User: The target is a DUF1353 domain-containing protein from a marine sediment metagenome.

Target sequence: MSSFTSPLIVKVLGKHKFELFRSFTFHVDSRYSKELIRVPKGFITDFASVPKAFWSIIPPYGKYTKAAVLHDYLYKYHGFVSGNQTISYTRKEADQLFLKAMEVLGVGRIKRWIMYQAVRRFGAKAWNK

Starting binder: MEFEKIIKEFKEIAKELGGKILTKEQAKKALKAIYGDDEDDEDFKKFLKSLDKIAMLAIRSKDGPIVLALYFDIDPKDLDFDIEKYLQ

Predicted starting complex, target first:
């Protein structure tokens, strides 16, 4: 069963800009994958991986925040470090993980589907920067 | 409950930094002081308003203001207790 290990504590750097004050970990536990994805202390996010056009409808704040931070992290590094290994993700895999993370956080099915479609359709620019 | 543990840990961070836990209104005031109070910045106003819907702690340290936010995995309106009571 997939889960988050700890709360999100951030230092507020600006209007939509946060720096992680402590790391958090997402445990991926599916029938196809068992992984530990750690977002480290000091990671700076501005939610660029989530298209701003959708912020007024489904803002990244609240229930989505930890999932949006995880998504931003995967978008910046195209993967993550697990133990001594670097694990590569495609953009589709990162977006699928974002959908799973939102489900774990209790985001409603319609809202998480809309957010997933948003990043699938409009996320390539953030991914390639 | 897990929230009580999280809140206790956040209070210990504030104590270690020599800070004072702020109310949401005090935290908004601190954010305006640090980053400016531009009445024409609609995105900043929306950001500040969003903090009403999220459990938030801010600290003020003796070396200057530091604003920390604590996001729960639950919408604050769905909580069945007064979260600011736990922050005191």
């Amino acid at each position: 069963m997939s889960s988050f290990t700890s709360p999100l504590i951030v230092k507020v750097l600006g209007k939509h800009k946060f720096e992680l004050f402590r790391s958090f970990t997402f445990h991926v536990d599916s029938r196809y994958s068992k992984e530990l994805i750690r977002v480290p202390k000091g990671f700076i996010t501005d939610f660029a991986s989530v298209p701003k056009a959708f912020w007024s409808i489904i803002p990244p704040y609240g229930k989505y925040t930890k999932a949006a931070v995880l998504h931003d992290y995967l978008y910046k590094y195209h993967g993550f470090v697990s133990g001594n290994q670097t694990i590569s993700y495609t953009r589709k895999e990162a977006d699928q993980l974002f959908l799973k993370a939102m489900e774990v956080l209790g985001v409603g099915r319609i809202k998480r589907w809309i957010m997933y479609q948003a990043v699938r359709r409009f996320g390539a620019k953030a991914w390639n920067k | 409950m897990e929230f009580e543990k999280i809140i206790k840990e956040f209070k210990e961070i504030a104590k270690e930094l020599g800070g004072k836990i702020l109310t949401k209104e005090q935290a908004k005031k601190a954010l305006k002081a640090i980053y400016g109070d531009d009445e024409d910045d609609e995105d900043f106003k929306k950001f500040l308003k969003s903090l009403d819907k999220i459990a938030m702690l801010a600290i003020r340290s003796k070396d200057g203001p530091i604003v920390l936010a604590l996001y729960f995995d639950i919408d604050p309106k769905d909580l069945d207790f007064d979260i600011e009571k736990y922050l005191q």

All structures, and all effects on binding, are computed rather than measured.

Do the binder substitutions F10->R, L31->Y, S50->T and L68->M strengthen or weaken the complex?

Advisor: They are predicted to weaken it, so the starting design remains the parent, the best design so far. The original side chains contact the target's I9, V12, Y61 and K11/F21, respectively. The variant has no reliable placement on the target, so no single substitution can be blamed.

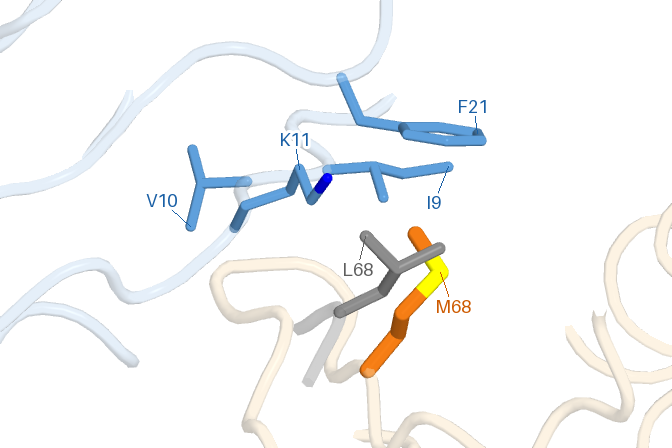
L68->M near the target's I9, V10, K11 and F21, with the old side chain gray, the new one orange and target residues blue. Each close-up shows one of several predicted models, with close polar atoms joined by dashes; only those that persist from model to model count as bonds in the text.

User: Suppose P65->T, V67->Y and L70->K are introduced. What happens to binding?

Advisor: It likely improves greatly, and this variant becomes the parent. T65 reaches the target's K11, which proline did not. Position 67 trades target V12 for K11 and F21, while position 70 leaves P7 and I9 for Y61, G62 and a backbone hydrogen bond with L8. The binder's second strand appears to slide by one residue along the target's strand. Replacing proline may ease that pairing, but the credit is shared.

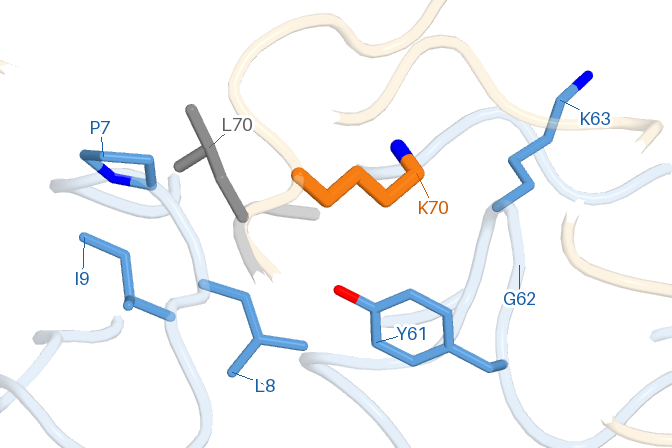
L70->K with the target's P7, L8, I9, Y61, G62 and K63.

User: Do E9->D, Y35->G, D41->W and Y71->H impair binding?

Advisor: Yes, severely, in the prediction. The shorter D9 loses the salt bridge to the target's R22, and W41 loses the one to K15. Glycine gives up the tyrosine's coverage of target V12 through K15, and H71 only grazes P7. These losses probably add up.

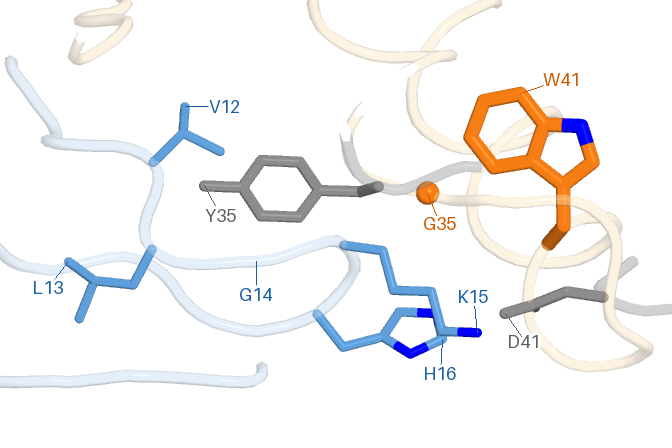
Y35->G and D41->W beside the target's V12 through H16.

User: Does F47->W strengthen or weaken the complex?

Advisor: It strengthens the modelled complex and is carried forward. In the binder's third helix, phenylalanine lies against the target's F18 and Y61; tryptophan keeps both and reaches H16. The larger ring probably fills this aromatic patch better, even though binder D43 loses its salt bridge to target K52.

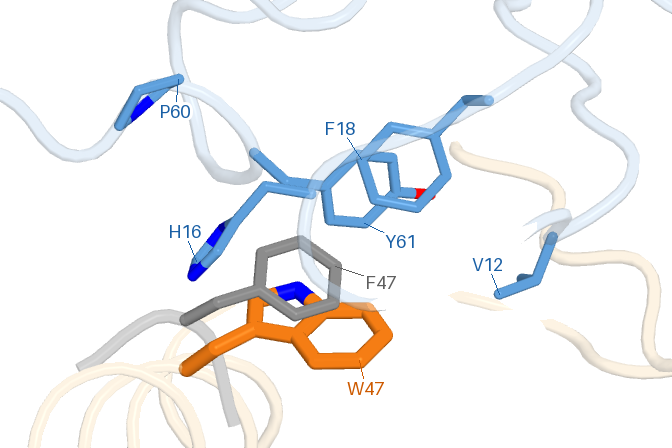
F47->W among the target's H16, F18 and Y61.

User: What if E16->D, I66->T and L68->M are introduced?

Advisor: Binding is expected to weaken sharply, with no dependable pose. Binder E16 only brushes the target's F21, but I66 and L68 pair their backbones with target V12 and V10, and both side chains rest on V12. Polar threonine and flexible methionine may support that pairing poorly. The parent stays.

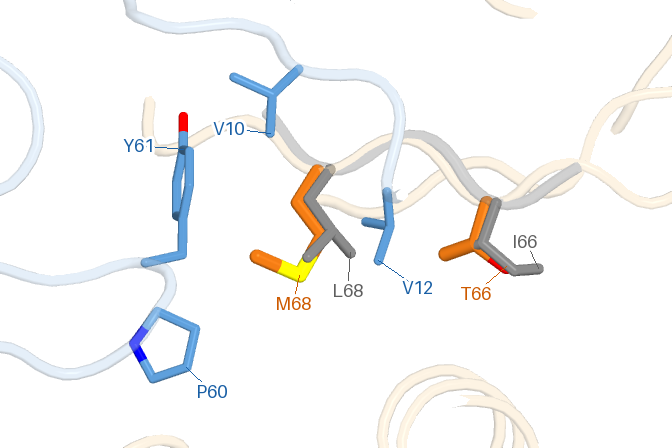
I66->T and L68->M near the target's V10, V12 and Y61.

User: Do L31->R, D43->N and D73->E impair binding?

Advisor: Yes, predicted binding falls steeply. Arginine loses the leucine's contact with the target's V12, the pose shifts, and binder Y35 leaves target V12, L13 and G14. N43 finds target A53, while position 73 stays unengaged. A charge beside hydrophobic V12 is a plausible cause, though untested alone.

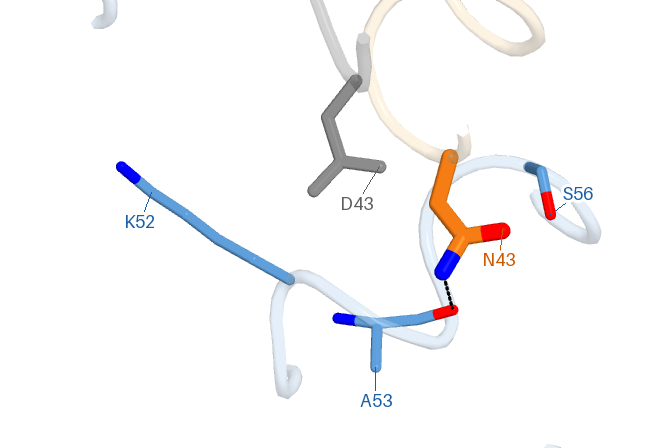
D43->N near the target's K52, A53 and S56, with the old binder overlaid on the new pose.

User: Do E9->L, I13->F, D37->E and T65->I strengthen or weaken the complex?

Advisor: They weaken it greatly in the model, leaving the pose uncertain. Leucine cannot form E9's salt bridge with the target's R22, and phenylalanine may crowd the space I13 occupies against F21 and R22. Binder D37 and T65 border target K15 and K11, but their share is unclear.

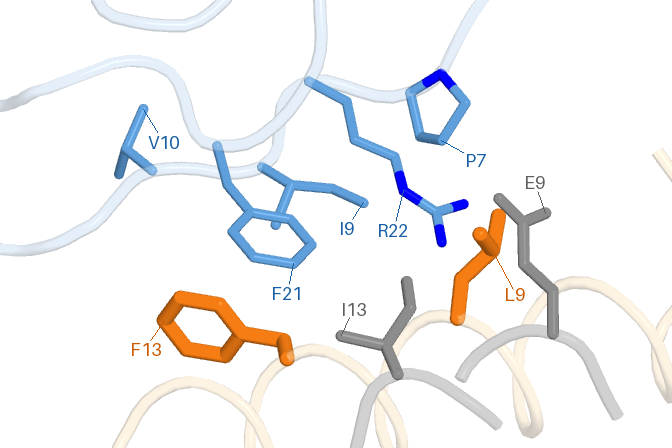
E9->L and I13->F near the target's I9, F21 and R22, overlaid on the parent's pose.

User: Suppose E16->S, L31->V, Y67->M and L68->F are made. How does binding respond?

Advisor: It probably becomes much weaker, and no convincing complex emerges. In the parent, both leucines meet the target's V12, Y67 lies against K11 and F21, and E16 skims F21. Shrinking one leucine, enlarging the other and removing the tyrosine ring may spoil the fit on both faces of the paired strands.

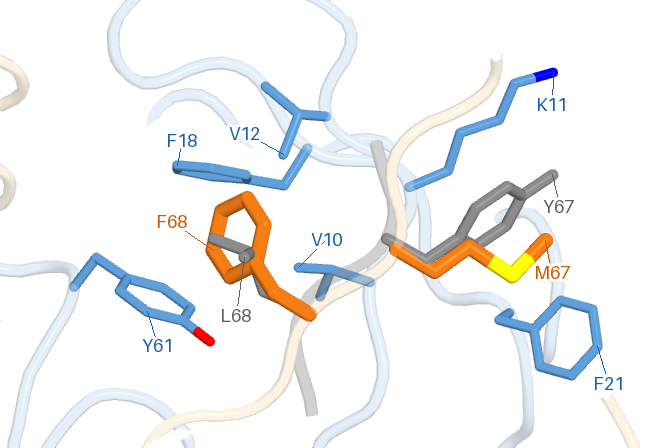
Y67->M and L68->F near the target's K11, V12 and F21, overlaid on the parent's pose.

User: Does Y71->K impair binding?

Advisor: Yes, binding is predicted to weaken. Both side chains reach the target's P7 from the loop after the binder's second strand, though a ring may suit proline better than a flexible, charged chain does. Binder D41 also loses some contact with target K15, but the contacts leave the cause open.

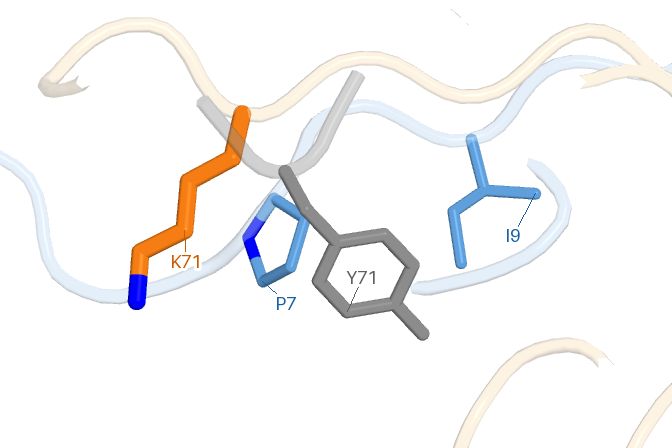
Y71->K beside the target's P7 and I9.

User: Do E16->Y, F44->W, K46->Y and S50->V strengthen or weaken the complex?

Advisor: They are predicted to weaken it. Yet Y16, Y46 and V50 turn glancing contacts into fuller ones with the target's F21, S56/P59 and P59/Y61, respectively, and W44 still meets K15. The contacts do not explain the decline; touching more of the target is not enough.

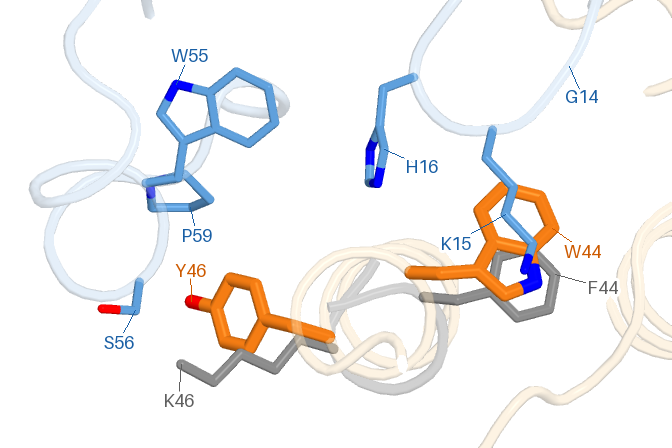
F44->W and K46->Y near the target's K15, S56 and P59.

User: What happens with L68->A, A69->I and K70->V?

Advisor: Binding likely drops a great deal. Binder positions 68 and 70, which pair with the target's V10 and L8 in the parent, now pair with V12 and V10, so the strand slips by two residues. I69 hardly reaches target I9, where alanine sat closely. These side chains seem to favor a poorer alignment.

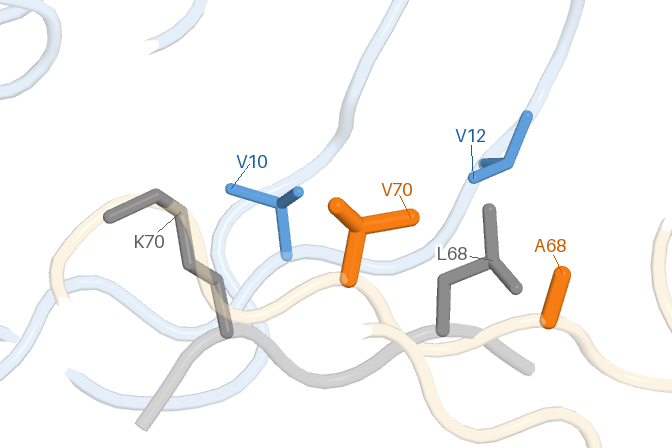
L68->A and K70->V beside the target's V10 and V12, with the old binder overlaid on the new pose.

User: Does A69->S impair binding?

Advisor: Yes, the prediction is weaker. Serine keeps alanine's contact with the target's I9 and adds a hydrogen bond to the L8 backbone, while binder D41 loses some contact with target K15. The contacts give no clear reason, but an added hydrogen bond does not guarantee a gain.

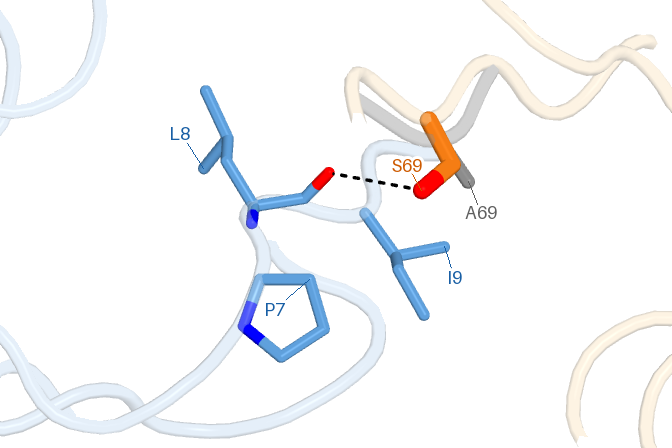
A69->S next to the target's P7, L8 and I9.

User: Do D37->E, Y67->F and L68->I strengthen or weaken the complex?

Advisor: They weaken the computed complex substantially. F67 still meets the target's K11 and F21, and I68 keeps the contacts with V10 and V12, while E37 loses only a faint touch on K15. The tyrosine hydroxyl or leucine's shape may matter, but such similar contacts cannot account for so large a drop.

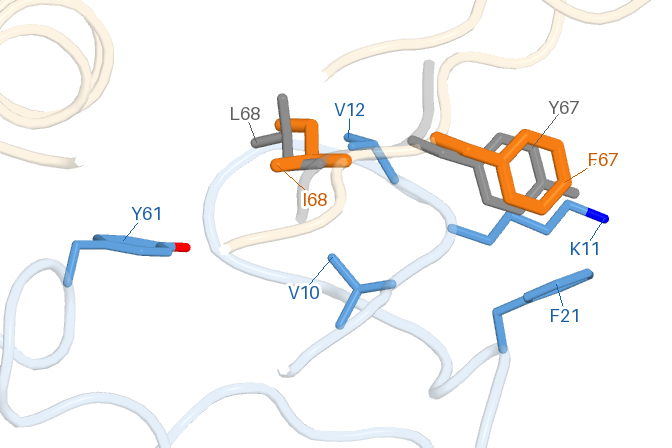
Y67->F and L68->I with the target's V10, K11, V12 and F21.

User: Suppose E16->K, D41->E, Y71->F and D73->L go in. What becomes of binding?

Advisor: It is expected to be far weaker. E41 keeps the charge but loses aspartate's salt bridge to the target's K15, suggesting that length matters. K16 drifts from target F21, F71 leaves P7 and merely skims L8, and the previously unengaged position 73 only grazes G62 and K63.

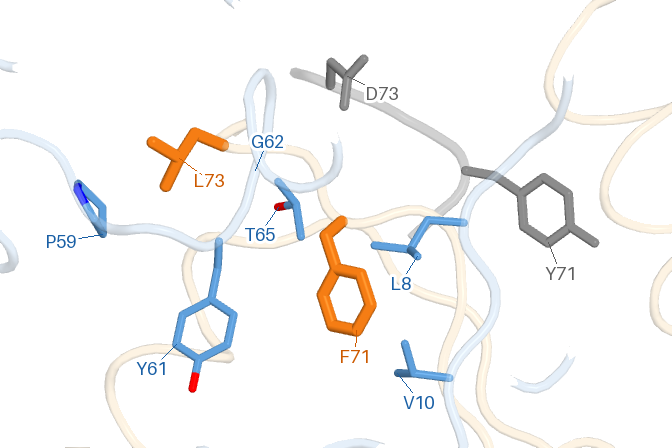
Y71->F and D73->L near the target's L8, Y61 and G62, with the old binder overlaid on the new pose.

User: Do K5->E, F10->Q, A69->S and F72->R impair binding?

Advisor: No, they improve predicted binding, and this variant becomes the parent. Position 69 still meets the target's I9, while the other three have no lasting target contact before or after. Elsewhere, binder W47 and K70 gain hydrogen bonds to target Y61, and D73 gains a salt bridge with K66. Since A69->S alone is unfavorable, the others probably help indirectly, perhaps by adjusting how the binder sits.

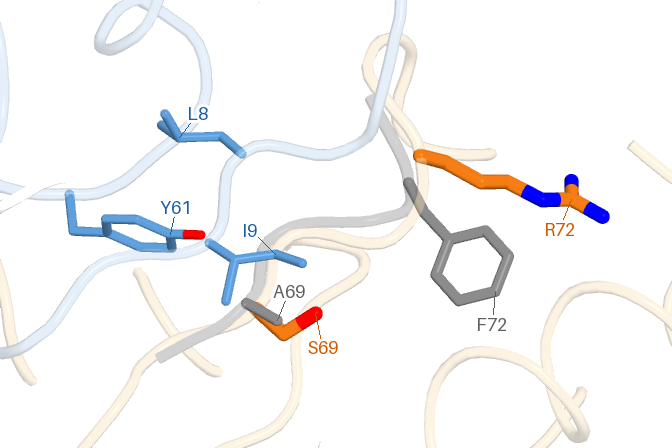
A69->S and F72->R with the target's L8, I9 and Y61.

User: Do E16->R, L31->I, I54->K and D73->A strengthen or weaken the complex?

Advisor: They are predicted to weaken it greatly, with no trustworthy pose. In this parent, E16 and D73 form salt bridges with the target's R22 and K66, which arginine and alanine cannot replace. K54 also brings a positive charge to the contact with target G62, next to K63, and I31 reshapes the contact with V12.

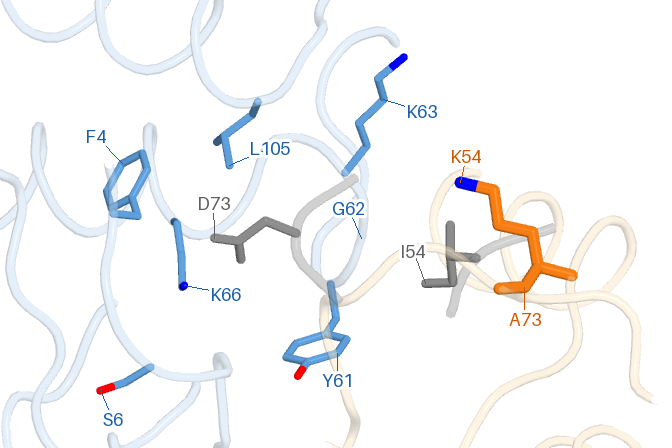
I54->K and D73->A near the target's G62, K63, K66 and L105, overlaid on the parent's pose.

User: What if I13->E, T65->Q, Y67->W and I74->L are introduced?

Advisor: Binding probably suffers badly, and the binder's placement is unresolved. Glutamate removes a hydrophobic contact with the target's I9. Larger residues at 65 and 67 may crowd target K11, which both originals touch. Binder I74 only brushes target V104 through G106, so it seems a less likely cause.

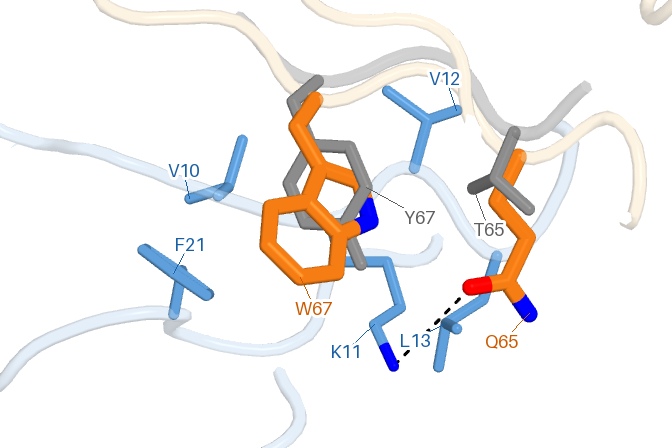
T65->Q and Y67->W beside the target's V10, K11 and F21.

User: Do T65->N, I66->S and D73->E impair binding?

Advisor: Yes, heavily, according to a prediction that settles on no clear pose. Binder T65 and I66 lie against the target's K11 and V12, and their branched side chains favor a strand more than asparagine and serine do. The longer E73 may also fit target K66 and L105 less well.

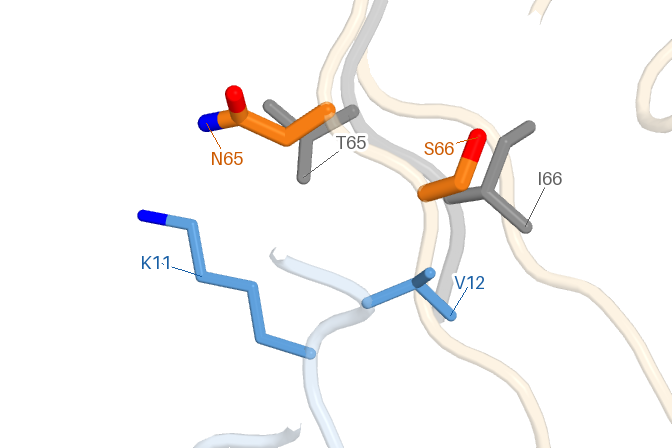
T65->N and I66->S beside the target's K11 and V12, overlaid on the parent's pose.

User: Do I13->W, Y35->F, S50->V and I74->N strengthen or weaken the complex?

Advisor: They weaken the modelled complex markedly, so the parent stays. F35 loses tyrosine's hydrogen bond to the target's V12 backbone and its contact with L13. W13 adds target F21, while V50 and N74 give up faint contacts around P59 and V104. The missing hydroxyl is a reasonable suspect, though it is not isolated.

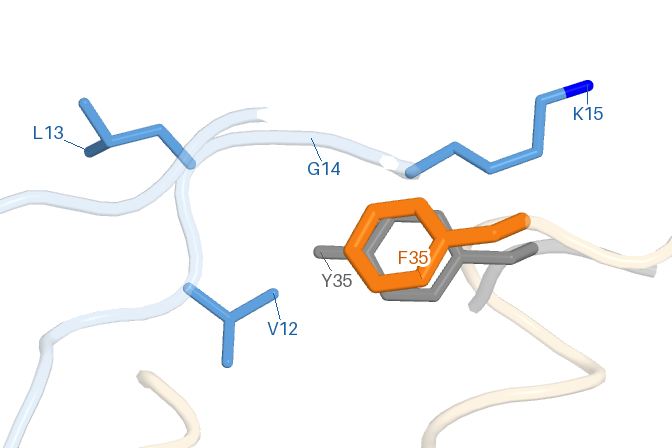
Y35->F along the target's V12 through K15.

User: Which design is best overall, and what does this target want from a binder?

Advisor: The best carries K5->E, F10->Q, F47->W, P65->T, V67->Y, A69->S, L70->K and F72->R. It is predicted to bind far better than the start, with a confidently modelled interface.

Final binder: MEFEEIIKEQKEIAKELGGKILTKEQAKKALKAIYGDDEDDEDFKKWLKSLDKIAMLAIRSKDGTIYLSKYRDIDPKDLDFDIEKYLQ

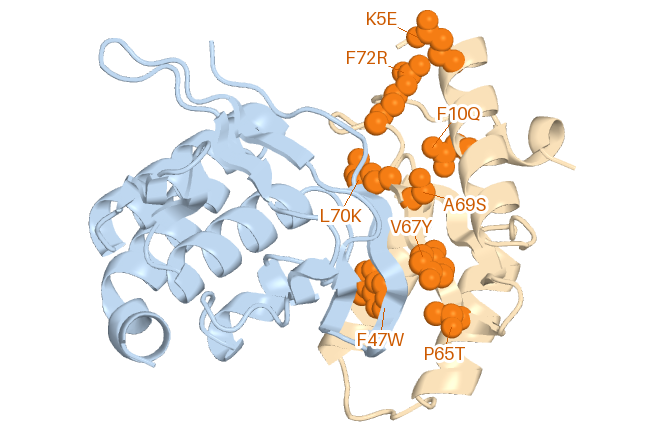
The final complex, with the target pale blue, the binder pale orange and side chains that differ from the start as orange spheres.

The predictions favor a binder strand whose I66, L68 and K70 pair with the backbone of the target's V12, V10 and L8, with compact T65 and aromatic Y67 against target K11. They favor hydrophobic L31, I66 and L68 around target V12, with Y35 hydrogen-bonding to its backbone, and I13 and L17 against target I9 and F21. A large aromatic at binder position 47 suits target F18 and Y61, the only gain traced to a single substitution.

Around this core, they favor acidic binder residues: E9 and E16 for target R22, D41 for K15 and D73 for K66. They disfavor removing those charges, placing polar side chains around target V12, adding bulk indiscriminately, or replacing binder L68 or Y71. Most of these preferences are inferred from grouped substitutions, so they remain tentative for any one position.